Mutating a minibinder against a 2,4'-dihydroxyacetophenone dioxygenase family protein

The binder covered a surface made of a helix near the target's C-terminus, the loop following it and two short stretches nearer the N-terminus, with charged and nonpolar side chains lying close together. The target was a 2,4'-dihydroxyacetophenone dioxygenase family protein from Nonomuraea, and the binder was a helical protein of 91 residues. All structures and effects on binding described here were computed, not measured.

Target sequence: MHSSAQEELYLTASKVPWVPQGDGIYFKPLRINRRAGSWINLLKVQRAGRVNRHRHLGPVEAYVLEGSWRYLERDWVAKAGDFVFEADNDIHTLEVVGDAEMITLFSIHGPFEYLDDRDNIIGTETADSKLDRYVRHCEQFGIELAPIIF

Starting binder, the first running best: MSSSSPSDAALEARLERLTARYRRRKRRGRDASYLFLQILLVYLRIERIASVDEMFEYLVRRAPEARLGPAAQDRAYARILDEIARRRARR

The predicted pose of the binder on its target:
């Protein structure tokens, strides 16, 4: 017997809401780990949408489920079935490519910081800020919290 | 004292049900952090504190150690649930 059972999660993802993040961006949290400062979500970004320039303080893994996107800073396009890994301190700007929205599974291991064009920090997202958005949404719509918060 | 209104009675009943679910899940060795947060939101509503902002401020003030690890988190949440129960019993 050990504590790993406390962190076990089985989830029917259709029962977790899409939470608006703004500017045609939505996330569906699958696991929010307050203790580690990490989270896993599906991200949905509208057609022609963008996740503005930001720096991840920890590594990021991604698996593309639908649509296509690129980082403006790279020369590849991620599309359904593709896997992406970015080391810590990577700076990127995500842009949806093609005629459809994208949906991608992201595993995020630390805060990320939105940057202006002079690299000043103008916003920060953390496991707690994602949790705050999720809880606010659930309270607004009368949705009970899912077993995704650690 | 307004805890006797039908709305207050419904919130009190929900608090009891959520707490029972929390304790069952902990007895089975499972993480129950999501239930604790739901309990805290209901409790704050009973106390007329109607903001998610207040939930995070409450956690920072009352349970800063909950980030140190699963055991510290469990102890902090158990302490807070005991405090809630004691305050409700004094009413």
């Amino acid at each position: 017997m050990h504590s790993s059972a406390q962190e076990e999660l089985y989830l029917t993802a259709s029962k977790v809401p899409w939470v608006p993040q703004g500017d045609g961006i939505y996330f569906k949290p699958l696991r929010i780990n307050r203790r580690a400062g990490s989270w896993i979500n599906l991200l949905k970004v509208q057609r022609a949408g963008r996740v503005n320039r930001h720096r991840h303080l920890g590594p990021v893994e991604a698996y593309v489920l639908e649509g296509s996107w690129r980082y403006l800073e790279r020369d590849w396009v991620a599309k359904a079935g593709d896997f992406v890994f970015e080391a810590d301190n990577d700076i990127h700007t995500l842009e949806v490519v093609g005629d459809a929205e994208m949906i991608t599974l992201f595993s995020i291991h630390g805060p990320f910081e939105y940057l202006d064009d002079r690299d000043n920090i103008i916003g920060t997202e953390t496991a707690d800020s994602k949790l705050d958005r999720y809880v606010r949404h659930c309270e607004q719509f009368g949705i009970e919290l899912a077993p995704i918060i650690f | 004292m307004s805890s006797s209104s039908p709305s207050d009675a419904a919130l009190e009943a929900r608090l009891e049900r959520l707490t029972a679910r929390y304790r069952r899940r902990k007895r089975r060795g499972r993480d129950a952090s999501y239930l604790f947060l739901q309990i805290l939101l209901v409790y704050l509503r009973i106390e007329r504190i109607a903001s998610v902002d207040e939930m995070f401020e409450y956690l920072v003030r009352r349970a800063p150690e909950a980030r140190l690890g699963p055991a510290a988190q469990d102890r902090a949440y158990a302490r807070i649930l005991d405090e809630i129960a004691r305050r409700r019993a004094r009413r």

Mutant 1. R21Y+R25L+K26E altered the binder's first helix, where R21 formed a salt bridge with target E144, and R25 and K26 grazed target P147 and Q6. The change was predicted to hurt binding greatly. No reliable binding pose emerged. Loss of the salt bridge may have contributed, but the three mutations were not tested separately.

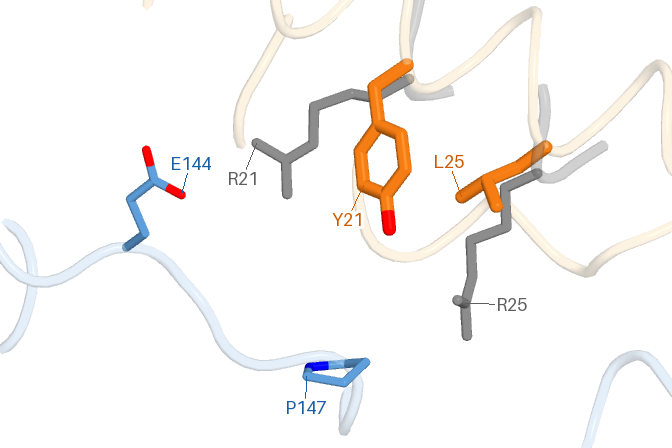
R21Y and R25L laid onto the earlier pose near target E144 and P147, with old side chains gray, new ones orange and target residues blue. Dashes in these pictures mark polar contacts in a single prediction; the text counts only contacts that most of the models share.

Mutant 2. D31W+V52R+D74N touched three regions. Loop residue D31 contacted target Q6, R35 and F150; V52, in helix 3, lay against target V135 and R136; and D74, in helix 5, hydrogen-bonded to Q6. The predicted effect was much weaker binding. The complex could not be modelled with confidence. Crowding by tryptophan and repulsion between the new arginine and R136 were both possible causes.

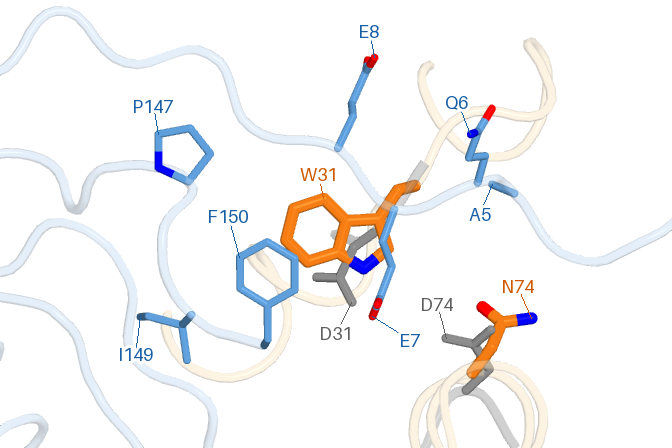
D31W and D74N beside target residues including Q6, P147, I149 and F150.

Mutant 3. F56W enlarged an aromatic side chain in helix 3 that rested on target L131 and D132. Predicted binding strength was higher than for the running best, and the mutation was kept. W56 still lay against L131 and now hydrogen-bonded to D132, while binder V52 gained contact with target E139. Tryptophan probably suited this mixed site because it combines a broad nonpolar face with an NH donor.

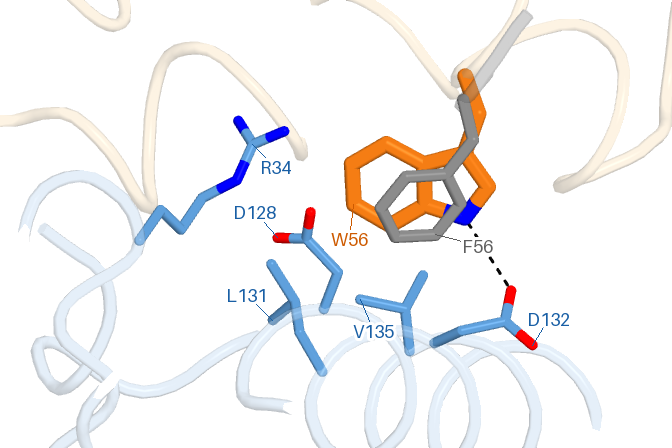
F56W with target R34, D128, L131, D132 and V135.

Mutant 4. S33M lengthened a helix 2 residue that only brushed target I149 and F150. Engineered into the running best, it was predicted to leave binding about the same, and it was not retained. M33 packed against target R34 and I149, and binder Y34 reached target L145, but these added contacts brought no clear benefit.

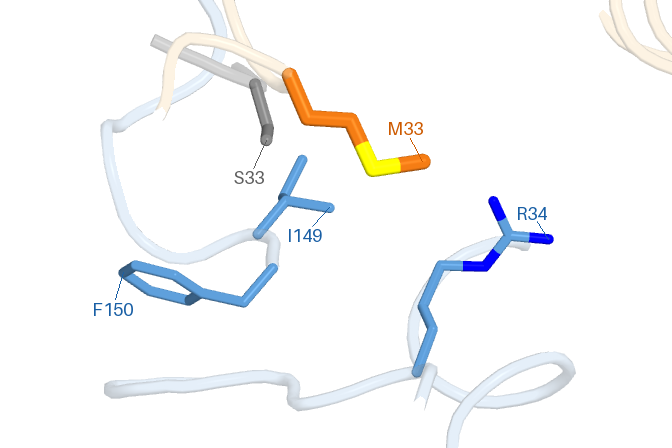
S33M with target R34, I149 and F150.

Mutant 5. In R30K+Q38M+P70H, loop residue R30 had grazed target Q6, and P70, in helix 5, had rested on target R35. Q38, in helix 2, had lain against target E144 and L145 and hydrogen-bonded to the L145 backbone. The change hurt predicted binding badly. No dependable pose was found. Methionine could not reproduce the glutamine's hydrogen bond, although the other mutations may also have mattered.

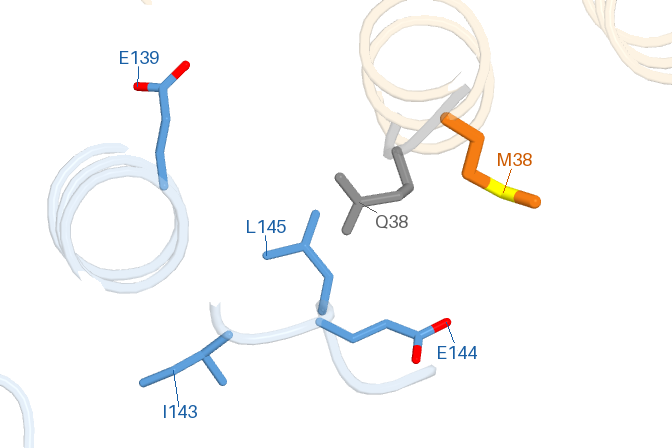
Q38M with target E139, I143, E144 and L145.

Mutant 6. Q38L replaced the same glutamine on its own, at its contact with target E144 and L145. The expected effect was far weaker binding. Again the binder could not be placed reliably. Leucine, like methionine, lacks a side-chain amide, which suggested that this site needed a polar partner for the target backbone as well as packing.

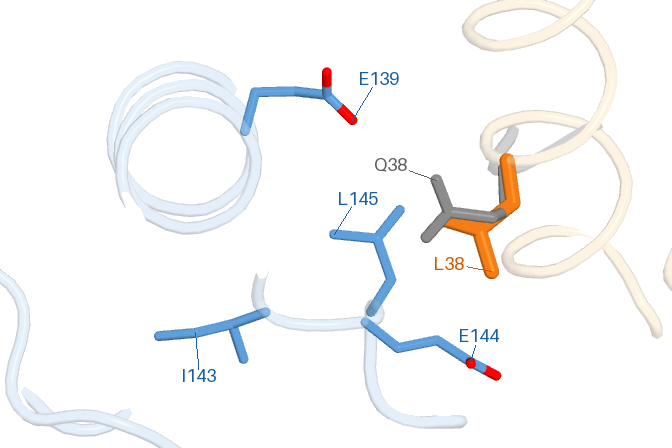
Q38L with target E139, I143, E144 and L145.

Mutant 7. K26N+L37R+R45N changed K26, which skimmed target A5, and two helix 2 residues: L37, which packed against target I149, and R45, which paired with target E139. Computed binding strength was far below that of the running best. The pose was uncertain. Putting a charge at a nonpolar contact and removing a salt bridge could each have been costly.

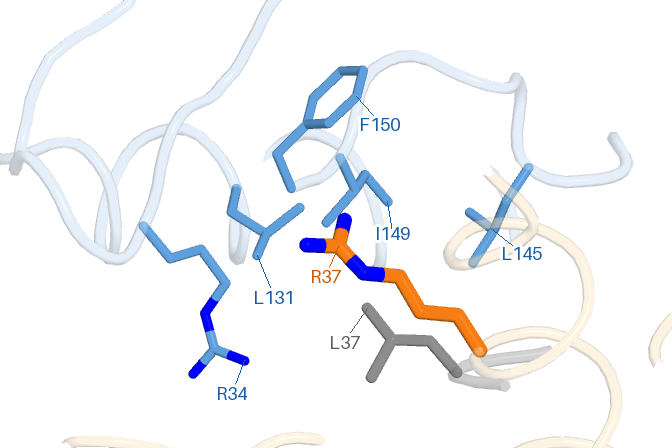
L37R laid onto the earlier pose near target R34, L131, L145, I149 and F150.

Mutant 8. W56H put a smaller ring in place of the tryptophan that packed on target L131 and hydrogen-bonded to D132. In the running best, this mutation was predicted to loosen binding greatly. H56 kept a hydrogen bond to D132 but lay against D128 and D132 instead of L131. Elsewhere, binder L37, V52 and Y77 gained contacts with target L131, D132 and R34, respectively, while binder R14 lost its salt bridge to E144, and L41 and V52 lost contact with E139. Since phenylalanine had also served better than histidine, a large nonpolar face probably mattered more than the hydrogen bond alone.

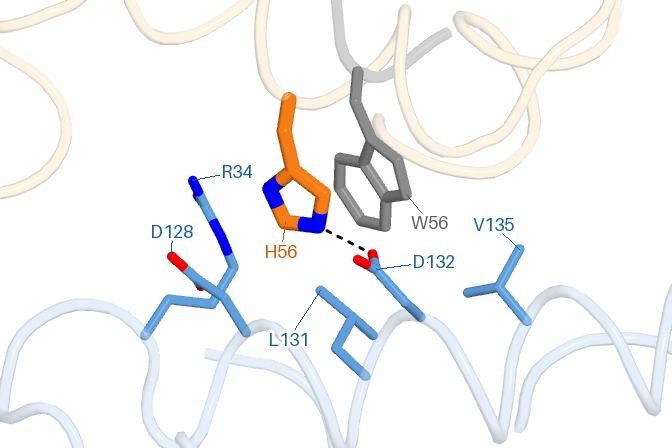
W56H with target R34, D128, L131, D132 and V135.

Mutant 9. In L18I+R21E+Y34R, L18 had lightly touched target E144 and R21 had formed a salt bridge with it, while Y34, in helix 2, had packed on target A146, P147 and I149. The change was computed to hurt binding severely. No trustworthy pose remained. Placing an acid opposite E144 and a charge on the nonpolar loop were both plausible causes.

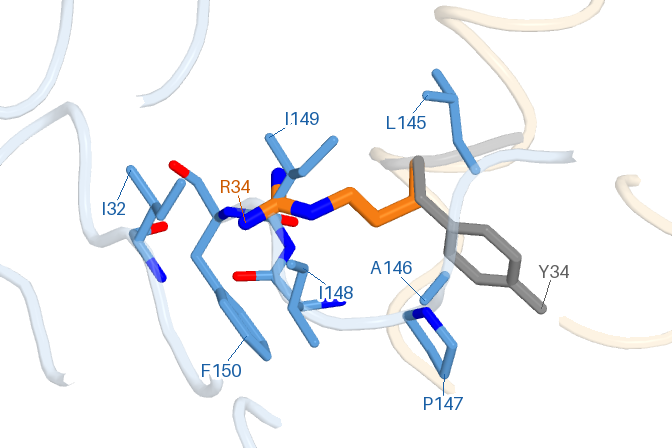
Y34R laid onto the earlier pose near target residues including A146, P147 and I149.

Mutant 10. D74E lengthened a helix 5 side chain that had no steady target contact in the running best. The predicted effect was weaker binding. E74 made no lasting contact either, so the contacts did not explain the decline.

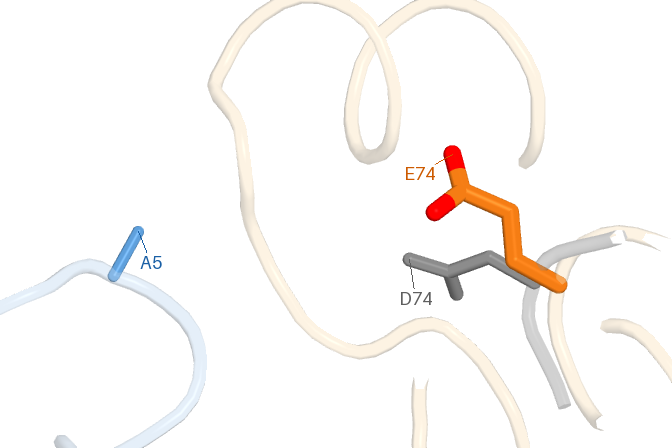
D74E with target A5.

Mutant 11. S33D+Y34R+L37D introduced three charges into helix 2, where S33 brushed target I149 and F150, Y34 covered A146, P147 and I149, and L37 also met I149. Predicted binding strength was much lower than for the running best. The model gave no convincing pose. This nonpolar patch probably could not repay the cost of stripping water from charged groups, though no single mutation could be blamed.

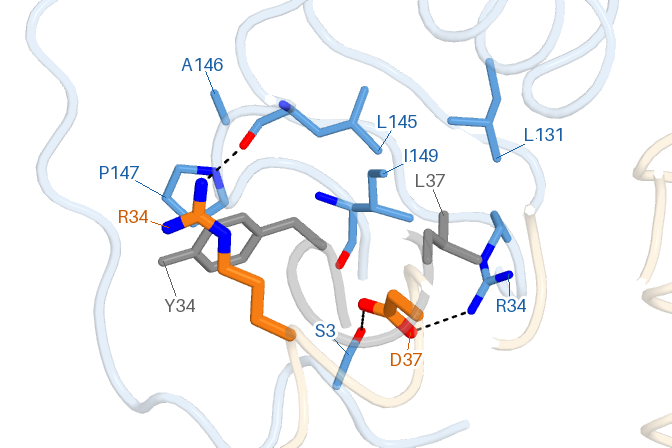
Y34R and L37D with target residues including L131, A146, P147 and I149.

Mutant 12. R67A shortened a helix 4 arginine that formed a salt bridge with target D128 and hydrogen-bonded to the backbone of target R34, close to that residue's positive charge. Introduced into the running best, it roughly preserved modelled binding and was not carried forward. A67 made no steady contact. Relief of charge repulsion may have offset the lost bonds.

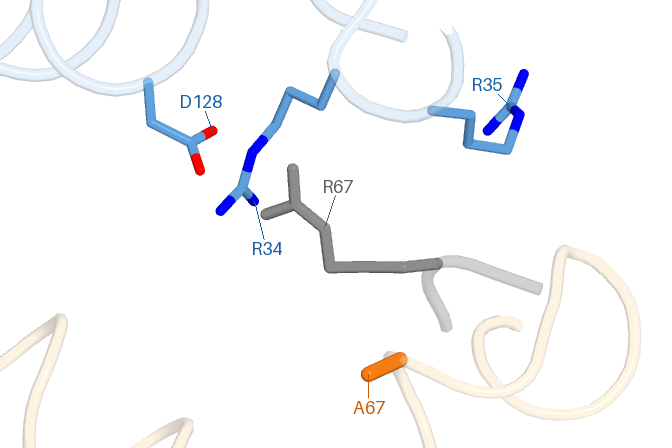
R67A with target R34, R35 and D128.

Mutant 13. G69S added a small side chain to the loop before helix 5, where glycine only grazed target R35. The change was predicted to help binding and joined F56W in the running best. S69 touched R35 just as lightly, leaving the gain unexplained by contacts. Serine may have restricted the loop's flexibility.

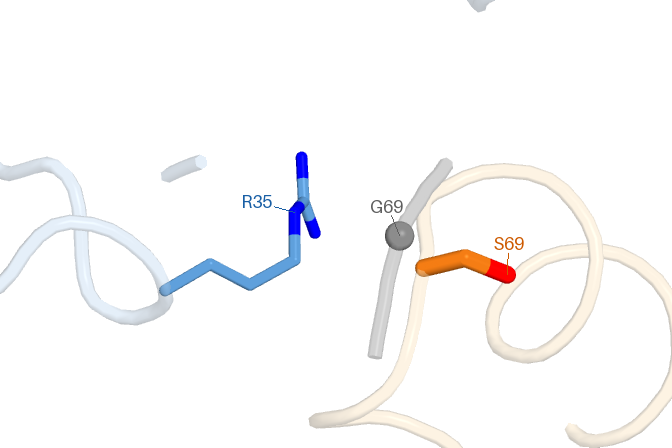
G69S with target R35.

Mutant 14. R23Y+V60E+Q73A changed R23 in helix 1 and V60 in helix 3, neither in steady contact with the target, and Q73 in helix 5, which brushed target R35. The expected effect was stronger binding, and all three were kept. Y23 made no steady contact, A73 still brushed R35, and E60 just reached target R34. Attraction between E60 and R34 may have helped, but the contact was marginal and no mutation could be credited individually.

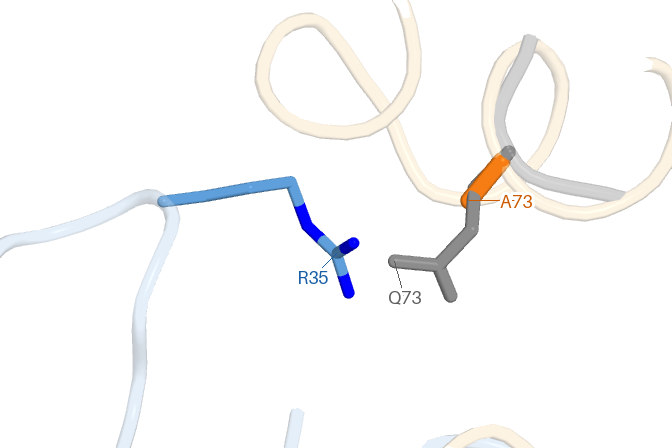
Q73A with target R35.

Mutant 15. In K26L+D31L+A66M, K26 had skimmed target Q6, D31 had packed against Q6 and F150, and the backbone of A66, in helix 4, had hydrogen-bonded to target R35. Computed binding strength fell far below that of the running best. No reliable pose was obtained. This was the second combination to fare badly with a nonpolar residue at position 31, but neither isolated that position.

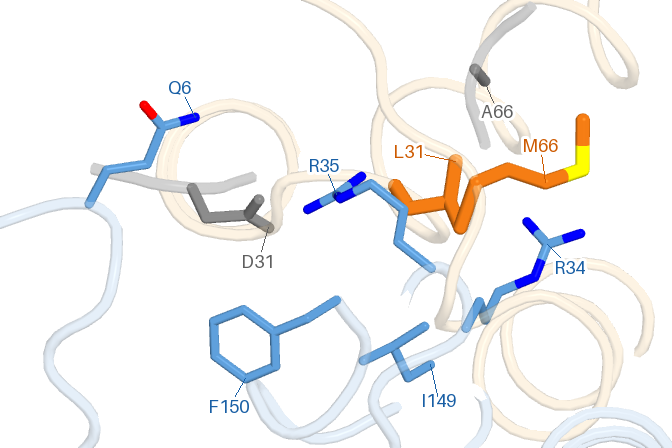
D31L and A66M laid onto the earlier pose near target Q6, R34, R35, I149 and F150.

Mutant 16. L41A+W56E+P70Y replaced L41, in helix 2, which lay against target E139; W56, which by now packed on target L131, D132 and V135 and hydrogen-bonded to D132; and P70, which rested on target R35. Built into the running best, the mutations were predicted to loosen binding sharply. The binder's placement was uncertain. Glutamate would remove the aromatic face and bring a negative charge near D132, although the other mutations may have shared responsibility.

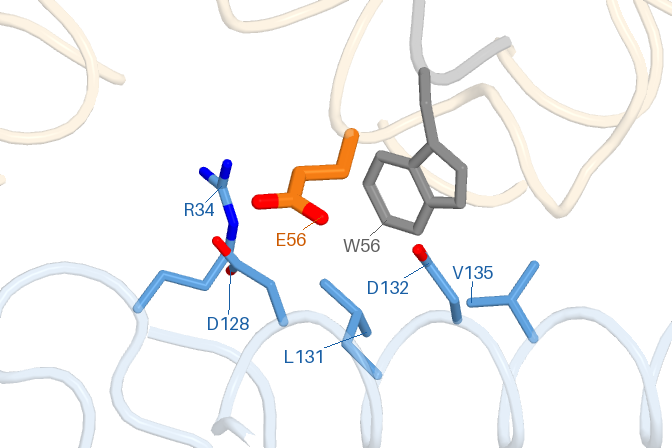
W56E with target R34, D128, L131, D132 and V135.

The best design overall was mutant 14, carrying R23Y+F56W+V60E+G69S+Q73A. Its interface was modelled with confidence, and its predicted binding was far better than that of the starting binder.

Final sequence: MSSSSPSDAALEARLERLTARYYRRKRRGRDASYLFLQILLVYLRIERIASVDEMWEYLERRAPEARLSPAAADRAYARILDEIARRRARR

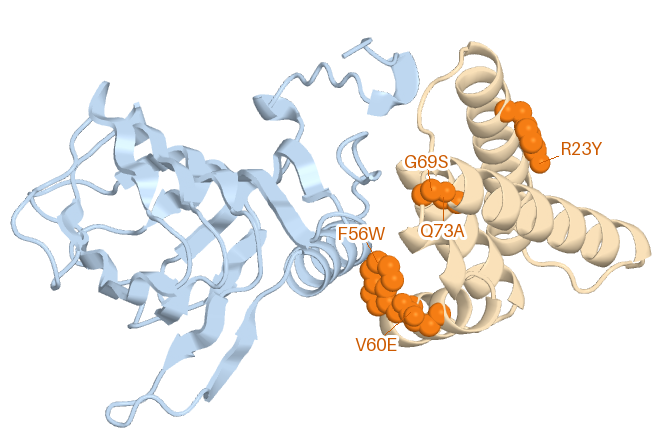
The final complex, with the target pale blue, the binder pale orange and side chains that differ from the start as orange spheres.

The predictions favored a large aromatic residue at binder position 56, with tryptophan the best of those tried, covering target L131 and V135 and bonding to D132. They also favored glutamine at 38, which bonded to the target L145 backbone. These were the clearest preferences, since histidine at 56 and leucine at 38 were each very damaging alone. Serine was preferred to glycine at 69 and aspartate to glutamate at 74, for reasons the contacts did not reveal.

Support for the rest came from modelled contacts and combined mutations. Binder Y34 and L37 supplied nonpolar cover for the target's A146 to I149 stretch, L41 and V52 packed against its helix, and D31 and P70 rested on Q6 and R35, respectively. Binder R14 and R21 paired with target E144, R45 with E139, and D53 with R136. Combinations that put charges on the nonpolar patch or disrupted the pairings of R21 or R45 fared poorly, so such changes seemed best avoided. Positions 33 and 67 were more tolerant, with methionine and alanine, respectively, making little predicted difference.